The target is shikimate kinase from Eubacteriales: MNIILVGFSGAGKTTVGREISKLANMGFIDTDTLIERRSGLIIQDIFKYYGQRYFRYVEKEIINELRFTKNKVISTGGGAFISKNNIENLKATGVVFFLNASMDTILREGTPANRPLLVNEDRIMIEKLYNSRMPFYKKADYELYIDNKTPYTIAKEIINIFCSYRKNYGNIKESF

The starting binder is a nanobody, numbered sequentially along its chain: EVQLVESGGGLVQAGGSLRLSCVASGIDIDDDALAWYRQPPGNERDWVATILGDDTDYADSVKGRFTVSRDNAKNTLYLQMNSLEPEDTATYYCWDLQDDIWGQGTLVTVSS

Modelled complex:
Amino acid sequence: MNIILVGFSGAGKTTVGREISKLANMGFIDTDTLIERRSGLIIQDIFKYYGQRYFRYVEKEIINELRFTKNKVISTGGGAFISKNNIENLKATGVVFFLNASMDTILREGTPANRPLLVNEDRIMIEKLYNSRMPFYKKADYELYIDNKTPYTIAKEIINIFCSYRKNYGNIKESF
Amino acid sequence: EVQLVESGGGLVQAGGSLRLSCVASGIDIDDDALAWYRQPPGNERDWVATILGDDTDYADSVKGRFTVSRDNAKNTLYLQMNSLEPEDTATYYCWDLQDDIWGQGTLVTVSS
Repeated sequence: MNIILVGFSGAGKTTVGREISKLANMGFIDTDTLIERRSGLIIQDIFKYYGQRYFRYVEKEIINELRFTKNKVISTGGGAFISKNNIENLKATGVVFFLNASMDTILREGTPANRPLLVNEDRIMIEKLYNSRMPFYKKADYELYIDNKTPYTIAKEIINIFCSYRKNYGNIKESF
Repeated sequence: EVQLVESGGGLVQAGGSLRLSCVASGIDIDDDALAWYRQPPGNERDWVATILGDDTDYADSVKGRFTVSRDNAKNTLYLQMNSLEPEDTATYYCWDLQDDIWGQGTLVTVSS
């Protein structure tokens, strides 16, 4: 059974996931890194040479294969949970945690470059995507509000919930 | 190379119906979360409807009048708009929420 982190880009999934890996002695997996390893290319070059259809195909394959992994913390790309098949497979793979970060937190931590001429337009479009994806992230098993919490605190909360879930329900998921 | 192309817009009288199409190329939309948005003249883009698999959701202003659907064999998203009102006048966009790709839009004008 695995811990799976979903959420918008900039929500701290990688940072929290590495903290969980350290504290709980679980292997860390980043699905974007696995996509790059399988393709032999960085994601930008995958889109350039093979296109978005190939990227999504490899992502779906990797997410399906994660069902054969155990004792991992899995960080997913921001778009991974915005697919019916991926939602179903990730929920079958482990306990899914939505890291809910406010729009202010996302913009501060997930958008390192500032451009004065395009800031409001970029924010409007980013905010529309954030709001539109929110209902899909909320299909996770658990939702954690992360604003004003350290990665350590968030990681401890996730580990506590996961350990309780595994004791109560672990045999049911693994039986299927 | 990845495109969403809307069509089916035009001028229609109040009470009328239109069916909008959004054809995808360079991606498969069968599994994705997809949405319709509309931009009334001089206003921001407003959410209209969302679809994921068989699950659909609608803005209150269009519930009961609009139906979103998908034909995976044609890689096409549809919006059936019935009982159109002048307030439905807008440019309608489809949006693939997984890939964050917008179409160019199709104009719908509902006359009194």

The site is mostly helical, with a loop around Ile82. It offers positive charges, including Arg53, Arg56, Lys60 and Lys84, and hydrophobic surface at Met125, Leu129 and Phe136. Every structure and binding effect here is a computational prediction, not a measurement. Replaced residues always belong to the binder, and the partners they touch belong to the target.

We begin with Asp32 to Leu in CDR1 and Gly53 to Leu in CDR2, where the original residues graze Ile82 and Lys84 respectively. Would this variant be preferred over the starting design? No, the start is predicted to bind far better. The variant has no reliable placement on the target. Two leucines may crowd these loops, but neither can be blamed individually.

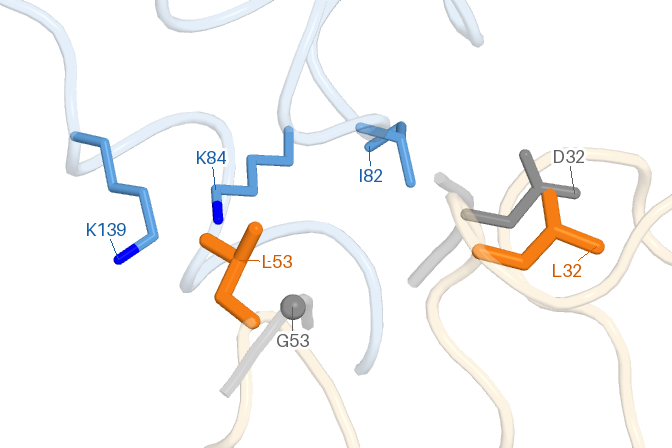
Asp32 to Leu and Gly53 to Leu near the target's Ile82, Lys84 and Lys139, with old side chains gray, new ones orange and target residues blue. Each close-up shows one of several predicted models, with close polar atoms joined by dashes; the description keeps to bonds found in a majority of the models.

Could Gly53 to Pro, at that same light contact with Lys84, give a tighter hold? No, the predicted hold is much looser. Proline rests against Lys84 and Phe136, but the binder's Ala33 loses its backbone hydrogen bond to Ile82, and its Leu52 leaves Ser83 and Lys84. The rigid ring may be hard to accommodate in this setting.

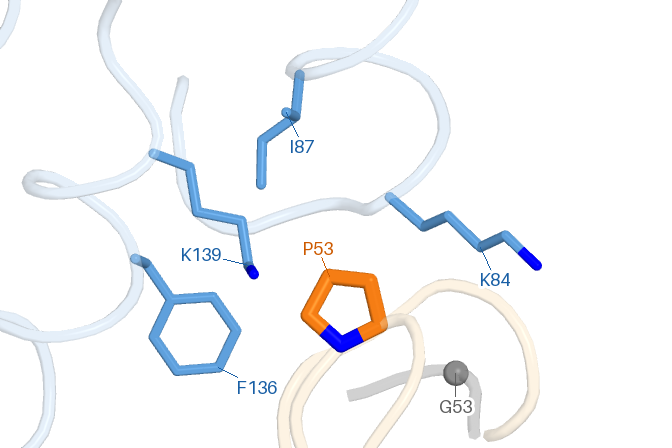
Gly53 to Pro near the target's Lys84 and Phe136, with the old binder laid onto the new pose.

Besides making that backbone bond, Ala33 in CDR1 packs against Ile82 and Phe136, while Asp100 in CDR3 lies against Leu129. Is binding enhanced by Ala33 to Ile with Asp100 to Phe? No, predicted binding is greatly diminished, and no dependable pose emerges. Either larger side chain might hold the surfaces apart.

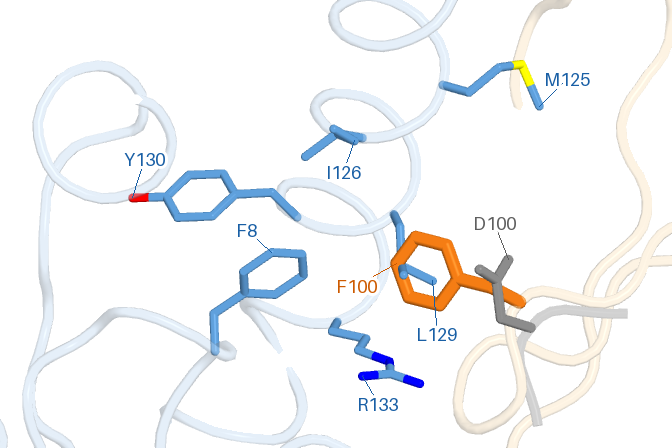
Asp100 to Phe, laid onto the earlier pose, near the target's Met125, Leu129 and Arg133.

In CDR1, Ile27 brushes Gln52 and Arg53, and Asp28 forms a salt bridge with Arg53. Is Ile27 to Pro with Asp28 to Ser beneficial, detrimental or neutral? Strongly detrimental, by prediction. With no trustworthy pose, we can only suspect the missing charge, a distorted loop, or both.

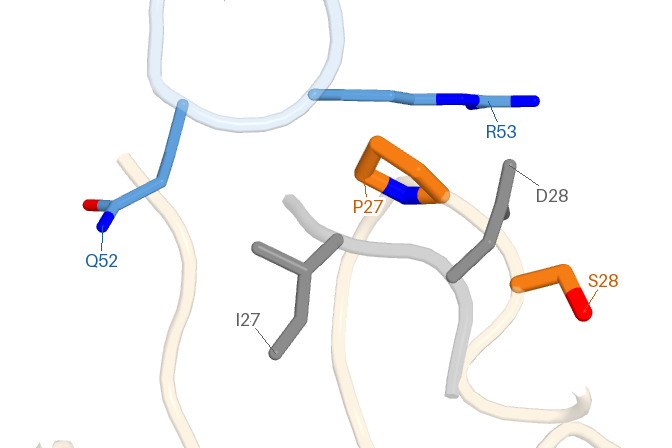
Ile27 to Pro and Asp28 to Ser, laid onto the earlier pose, beside the target's Gln52 and Arg53.

Gly26 in CDR1 scarcely reaches Arg53, while Ala33 sits against Ile82 and Phe136. Does Gly26 to His with Ala33 to Gly strengthen or weaken the complex? It strengthens the modelled complex, and this variant becomes the current lead. Histidine packs against Arg53 and hydrogen-bonds to it; glycine gives up packing but keeps the backbone bond to Ile82. The binder's Asp32 gains a salt bridge to Lys60, while Asp28 loses its own and Trp95 leaves Ser132. A closer-seated loop could explain the gain, though the credit cannot be divided.

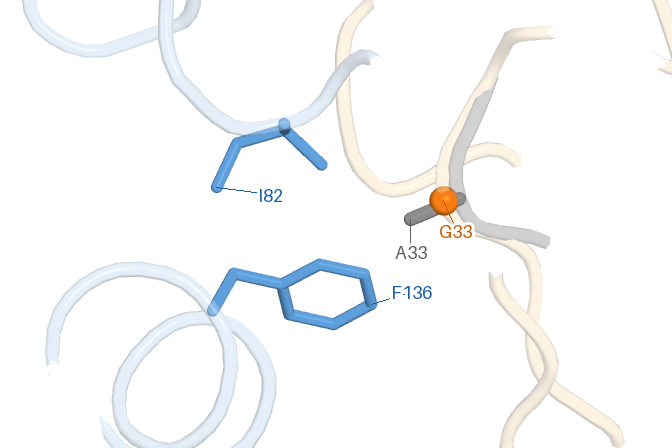
Ala33 to Gly beside the target's Ile82 and Phe136.

Gly53 still only grazes Lys84. Would Gly53 to Pro now be preferred over the current lead? Yes, it is predicted to bind better, and it is carried forward. Proline again meets Lys84 and Phe136, and the binder's Leu52 trades Ser83, Lys84 and Lys139 for Pro135. This time the backbone bond to Ile82 survives. Perhaps Gly33 leaves room that alanine did not, although His26 is also new since the earlier trial.

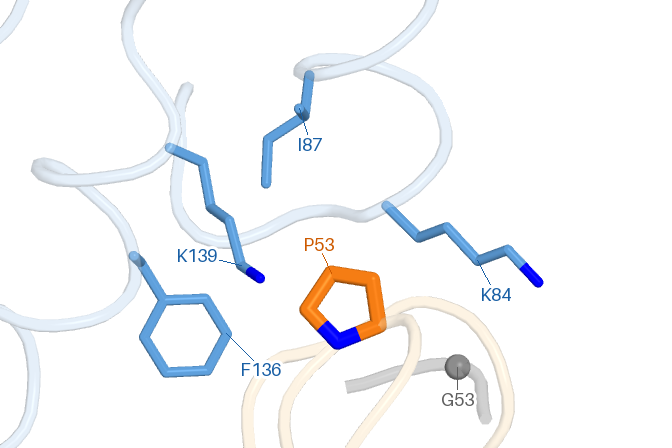
Gly53 to Pro near the target's Lys84, Phe136 and Lys139.

Ile51 in CDR2 has only a glancing contact with Phe136. Could Ile51 to Thr tighten the hold? No, the computed hold stays similar, so isoleucine remains. Threonine is just as marginal a contact, suggesting that this side chain contributes little directly.

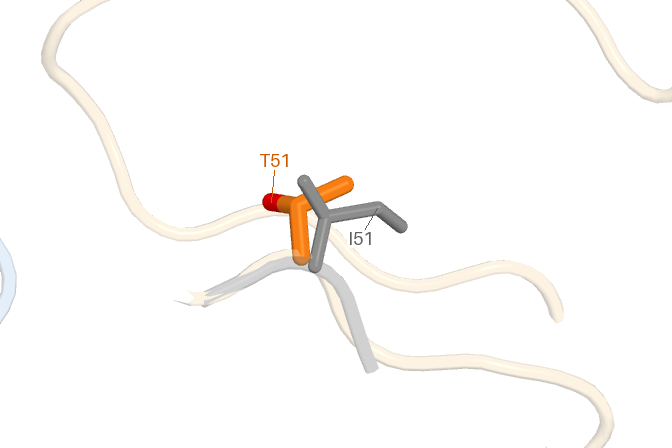
Ile51 to Thr, with no target residue close enough to draw.

Leu34 in CDR1 likewise only skims Phe136. Is binding enhanced by Leu34 to Arg? No, it is diminished in the prediction. Arginine also just skims Phe136, so the contacts offer no explanation. A charge here might disturb the nanobody's own packing.

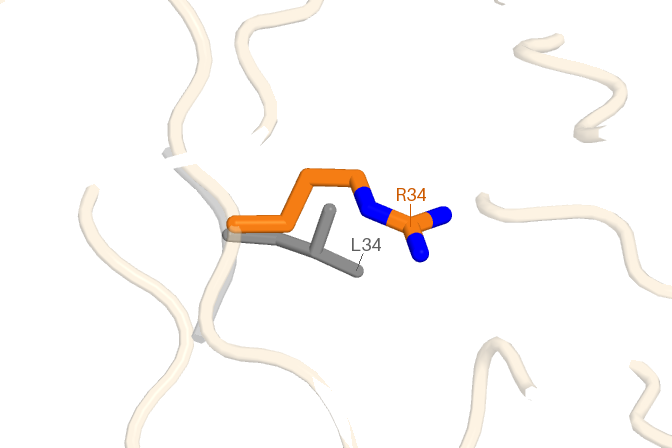
Leu34 to Arg, with no target residue close enough to draw.

Asp32 now forms its salt bridge with Lys60, and Ile51 remains at the edge of Phe136. Would you call Asp32 to Asn with Ile51 to Pro beneficial, detrimental or neutral? The prediction is beneficial, and both join the current lead. Asparagine gives up the bridge, only brushing Lys60 and Ile82, and Pro51 stays marginal. Elsewhere in the binder, Asp30 gains a salt bridge to Lys84 and Leu52 regains Lys139, while Pro53 leaves Phe136. The benefit may come from repositioned loops.

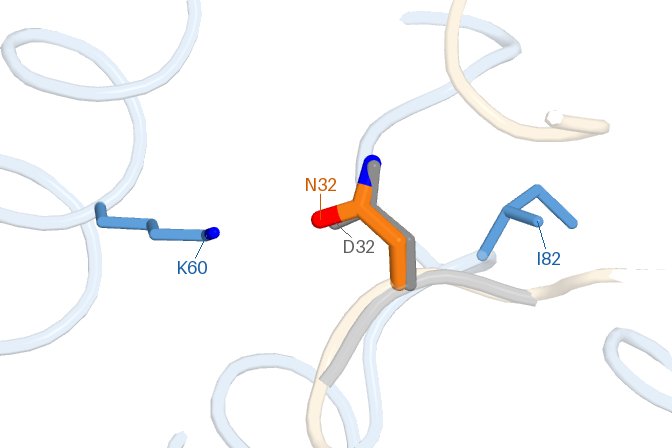
Asp32 to Asn near the target's Lys60 and Ile82.

Asp31 in CDR1 forms a salt bridge with Lys60 and hydrogen bonds with Ser83, Lys84 and Asn85. Gln98 in CDR3 packs against Arg56 and Ile82 and hydrogen-bonds with Arg56, Gly79 and Arg133. Does Asp31 to Gln with Gln98 to Tyr strengthen or weaken the complex? It sharply weakens the predicted complex. Tyrosine packs more widely and hydrogen-bonds to Glu59 and Asn86, but Gln31 keeps only bonds to the backbone of Lys84 and Asn85. The salt bridges from binder positions 30 and 31 both vanish. That loss plausibly outweighs the new contacts, though tyrosine may itself be too bulky.

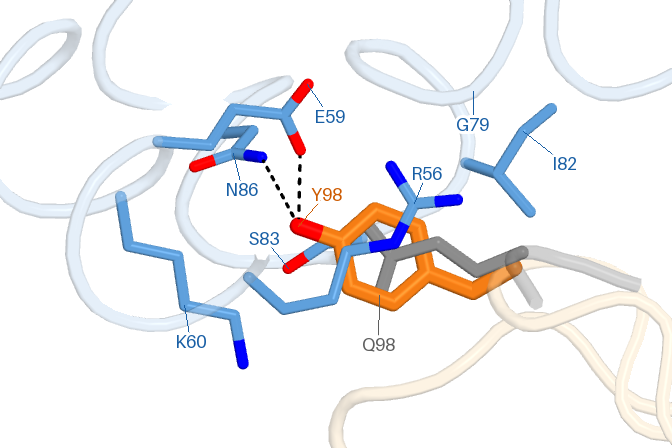
Gln98 to Tyr among the target's Arg56, Glu59, Lys60, Ile82 and Asn86.

Leu52 in CDR2 lies against Pro135, Phe136 and Lys139. Would Leu52 to Ile be preferred over the current lead? No, neither is expected to bind better, and leucine stays. Isoleucine keeps Pro135 and Phe136, while the binder's Pro53 picks up Phe136 and Lys139, apparently compensating.

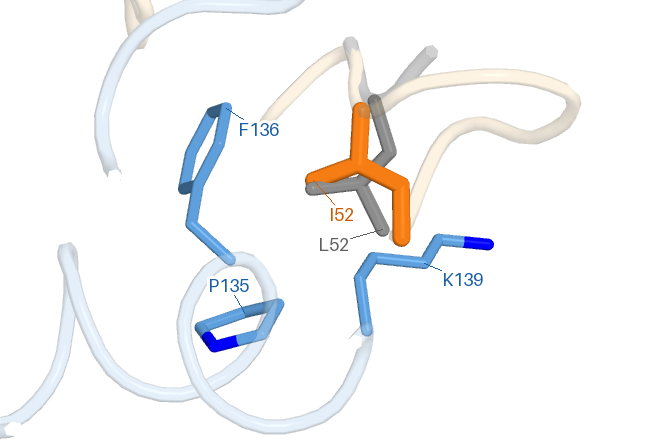
Leu52 to Ile beside the target's Pro135, Phe136 and Lys139.

Trp95 in CDR3 rests on Lys128 and Leu129. Could Trp95 to Phe give a tighter hold? No, the modelled hold is far looser. The smaller ring keeps only Leu129. The binder's Gly33 loses its bond to Ile82, Pro53 leaves Lys84, and Asp100 leaves Leu129 and approaches the target's similarly charged Glu121. Tryptophan's broad ring seems to position the whole interface.

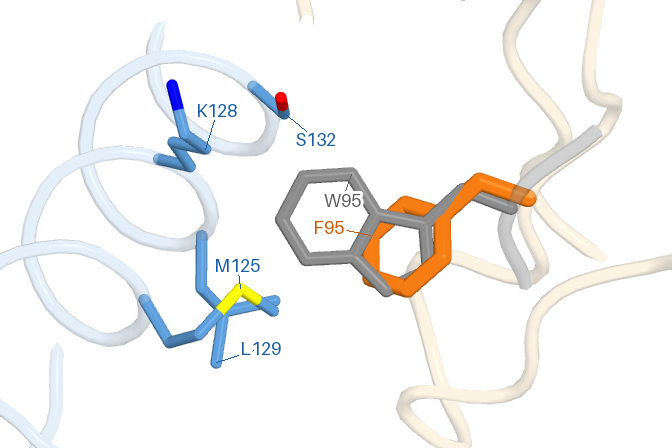
Trp95 to Phe near the target's Lys128, Leu129 and Ser132.

His26 both packs against Arg53 and hydrogen-bonds to it. Is binding enhanced by His26 to Tyr? No, predicted binding is essentially unaltered, and histidine is retained. Tyrosine keeps the packing without the bond, suggesting that a ring against the arginine is enough.

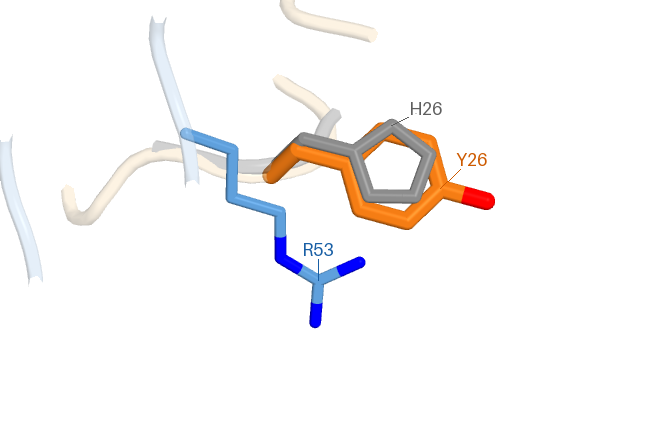
His26 to Tyr beside the target's Arg53.

Asp57 in CDR2 grazes Pro135. Leu97 in CDR3 packs against Ser132 and Phe136, and its backbone hydrogen-bonds to Arg133. Is Asp57 to Val with Leu97 to Met beneficial, detrimental or neutral? Heavily detrimental, as computed. Valine settles against Pro135 and methionine keeps leucine's packing, but the Arg133 bond disappears. The binder's Asp30 and Asp31 also lose their salt bridge and backbone-to-backbone bond to Lys84. Added packing apparently cannot repay these losses, whichever replacement causes them.

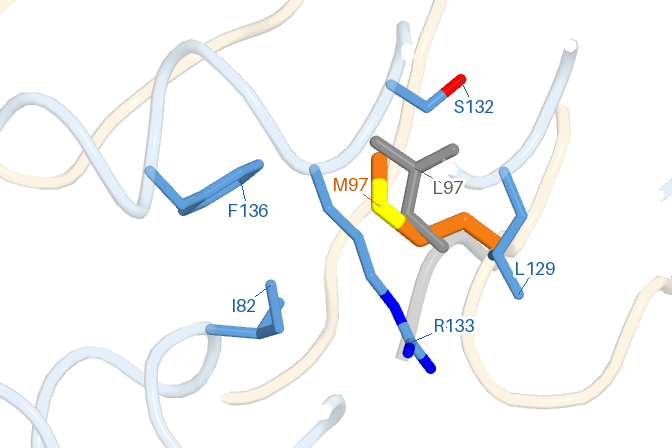
Leu97 to Met near the target's Ser132, Arg133 and Phe136.

Pro51 lightly touches Phe136, and Pro53 lies against Lys84. Does Pro51 to Lys with Pro53 to Val strengthen or weaken the complex? It weakens it in the model. Both new residues keep their predecessors' contacts, and CDR3 adds packing on Gly79 and Gln52. However, the binder's Asp30 loses Lys84 and Leu52 loses Lys139. The prolines may have held CDR2 in a useful shape.

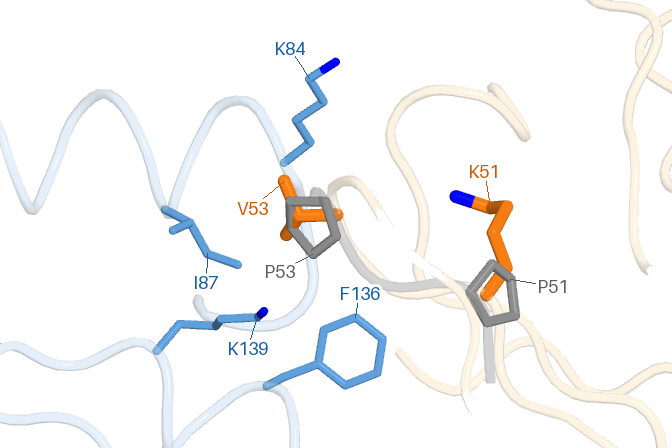
Pro51 to Lys and Pro53 to Val, with the target's Lys84, Phe136 and Lys139.

The best design overall carries His26, Asn32, Gly33, Pro51 and Pro53, and is predicted to bind far better than the start, with a confidently modelled interface: EVQLVESGGGLVQAGGSLRLSCVASHIDIDDNGLAWYRQPPGNERDWVATPLPDDTDYADSVKGRFTVSRDNAKNTLYLQMNSLEPEDTATYYCWDLQDDIWGQGTLVTVSS

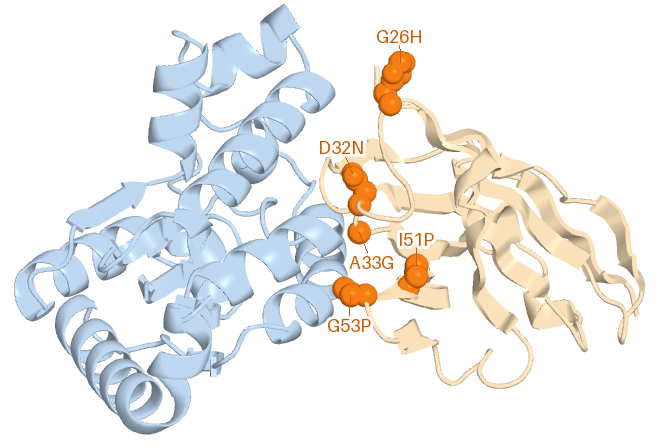
The final complex, with the target pale blue, the binder pale orange and side chains that differ from the start as orange spheres.

So what does this target want? The predictions favor acidic binder residues at 30, 31 and 99, facing Lys84, Lys60 and Arg56, and a ring at 26 against Arg53. They favor tryptophan at 95 over Lys128 and Leu129, and leucine or isoleucine at 52 against Pro135 and Phe136. The best design also uses Gly33, Leu97 and Gln98 for backbone hydrogen bonds to Ile82, Arg133 and Arg56. Proline at 53 is favored only once His26 and Gly33 are present.

The predictions argue against shrinking Trp95 or putting arginine at 34 and, less certainly because the replacements came in pairs, against bulky hydrophobic residues at 32 and 33. They also disfavor extra packing that costs the polar network around the target's Ile82 and Lys84.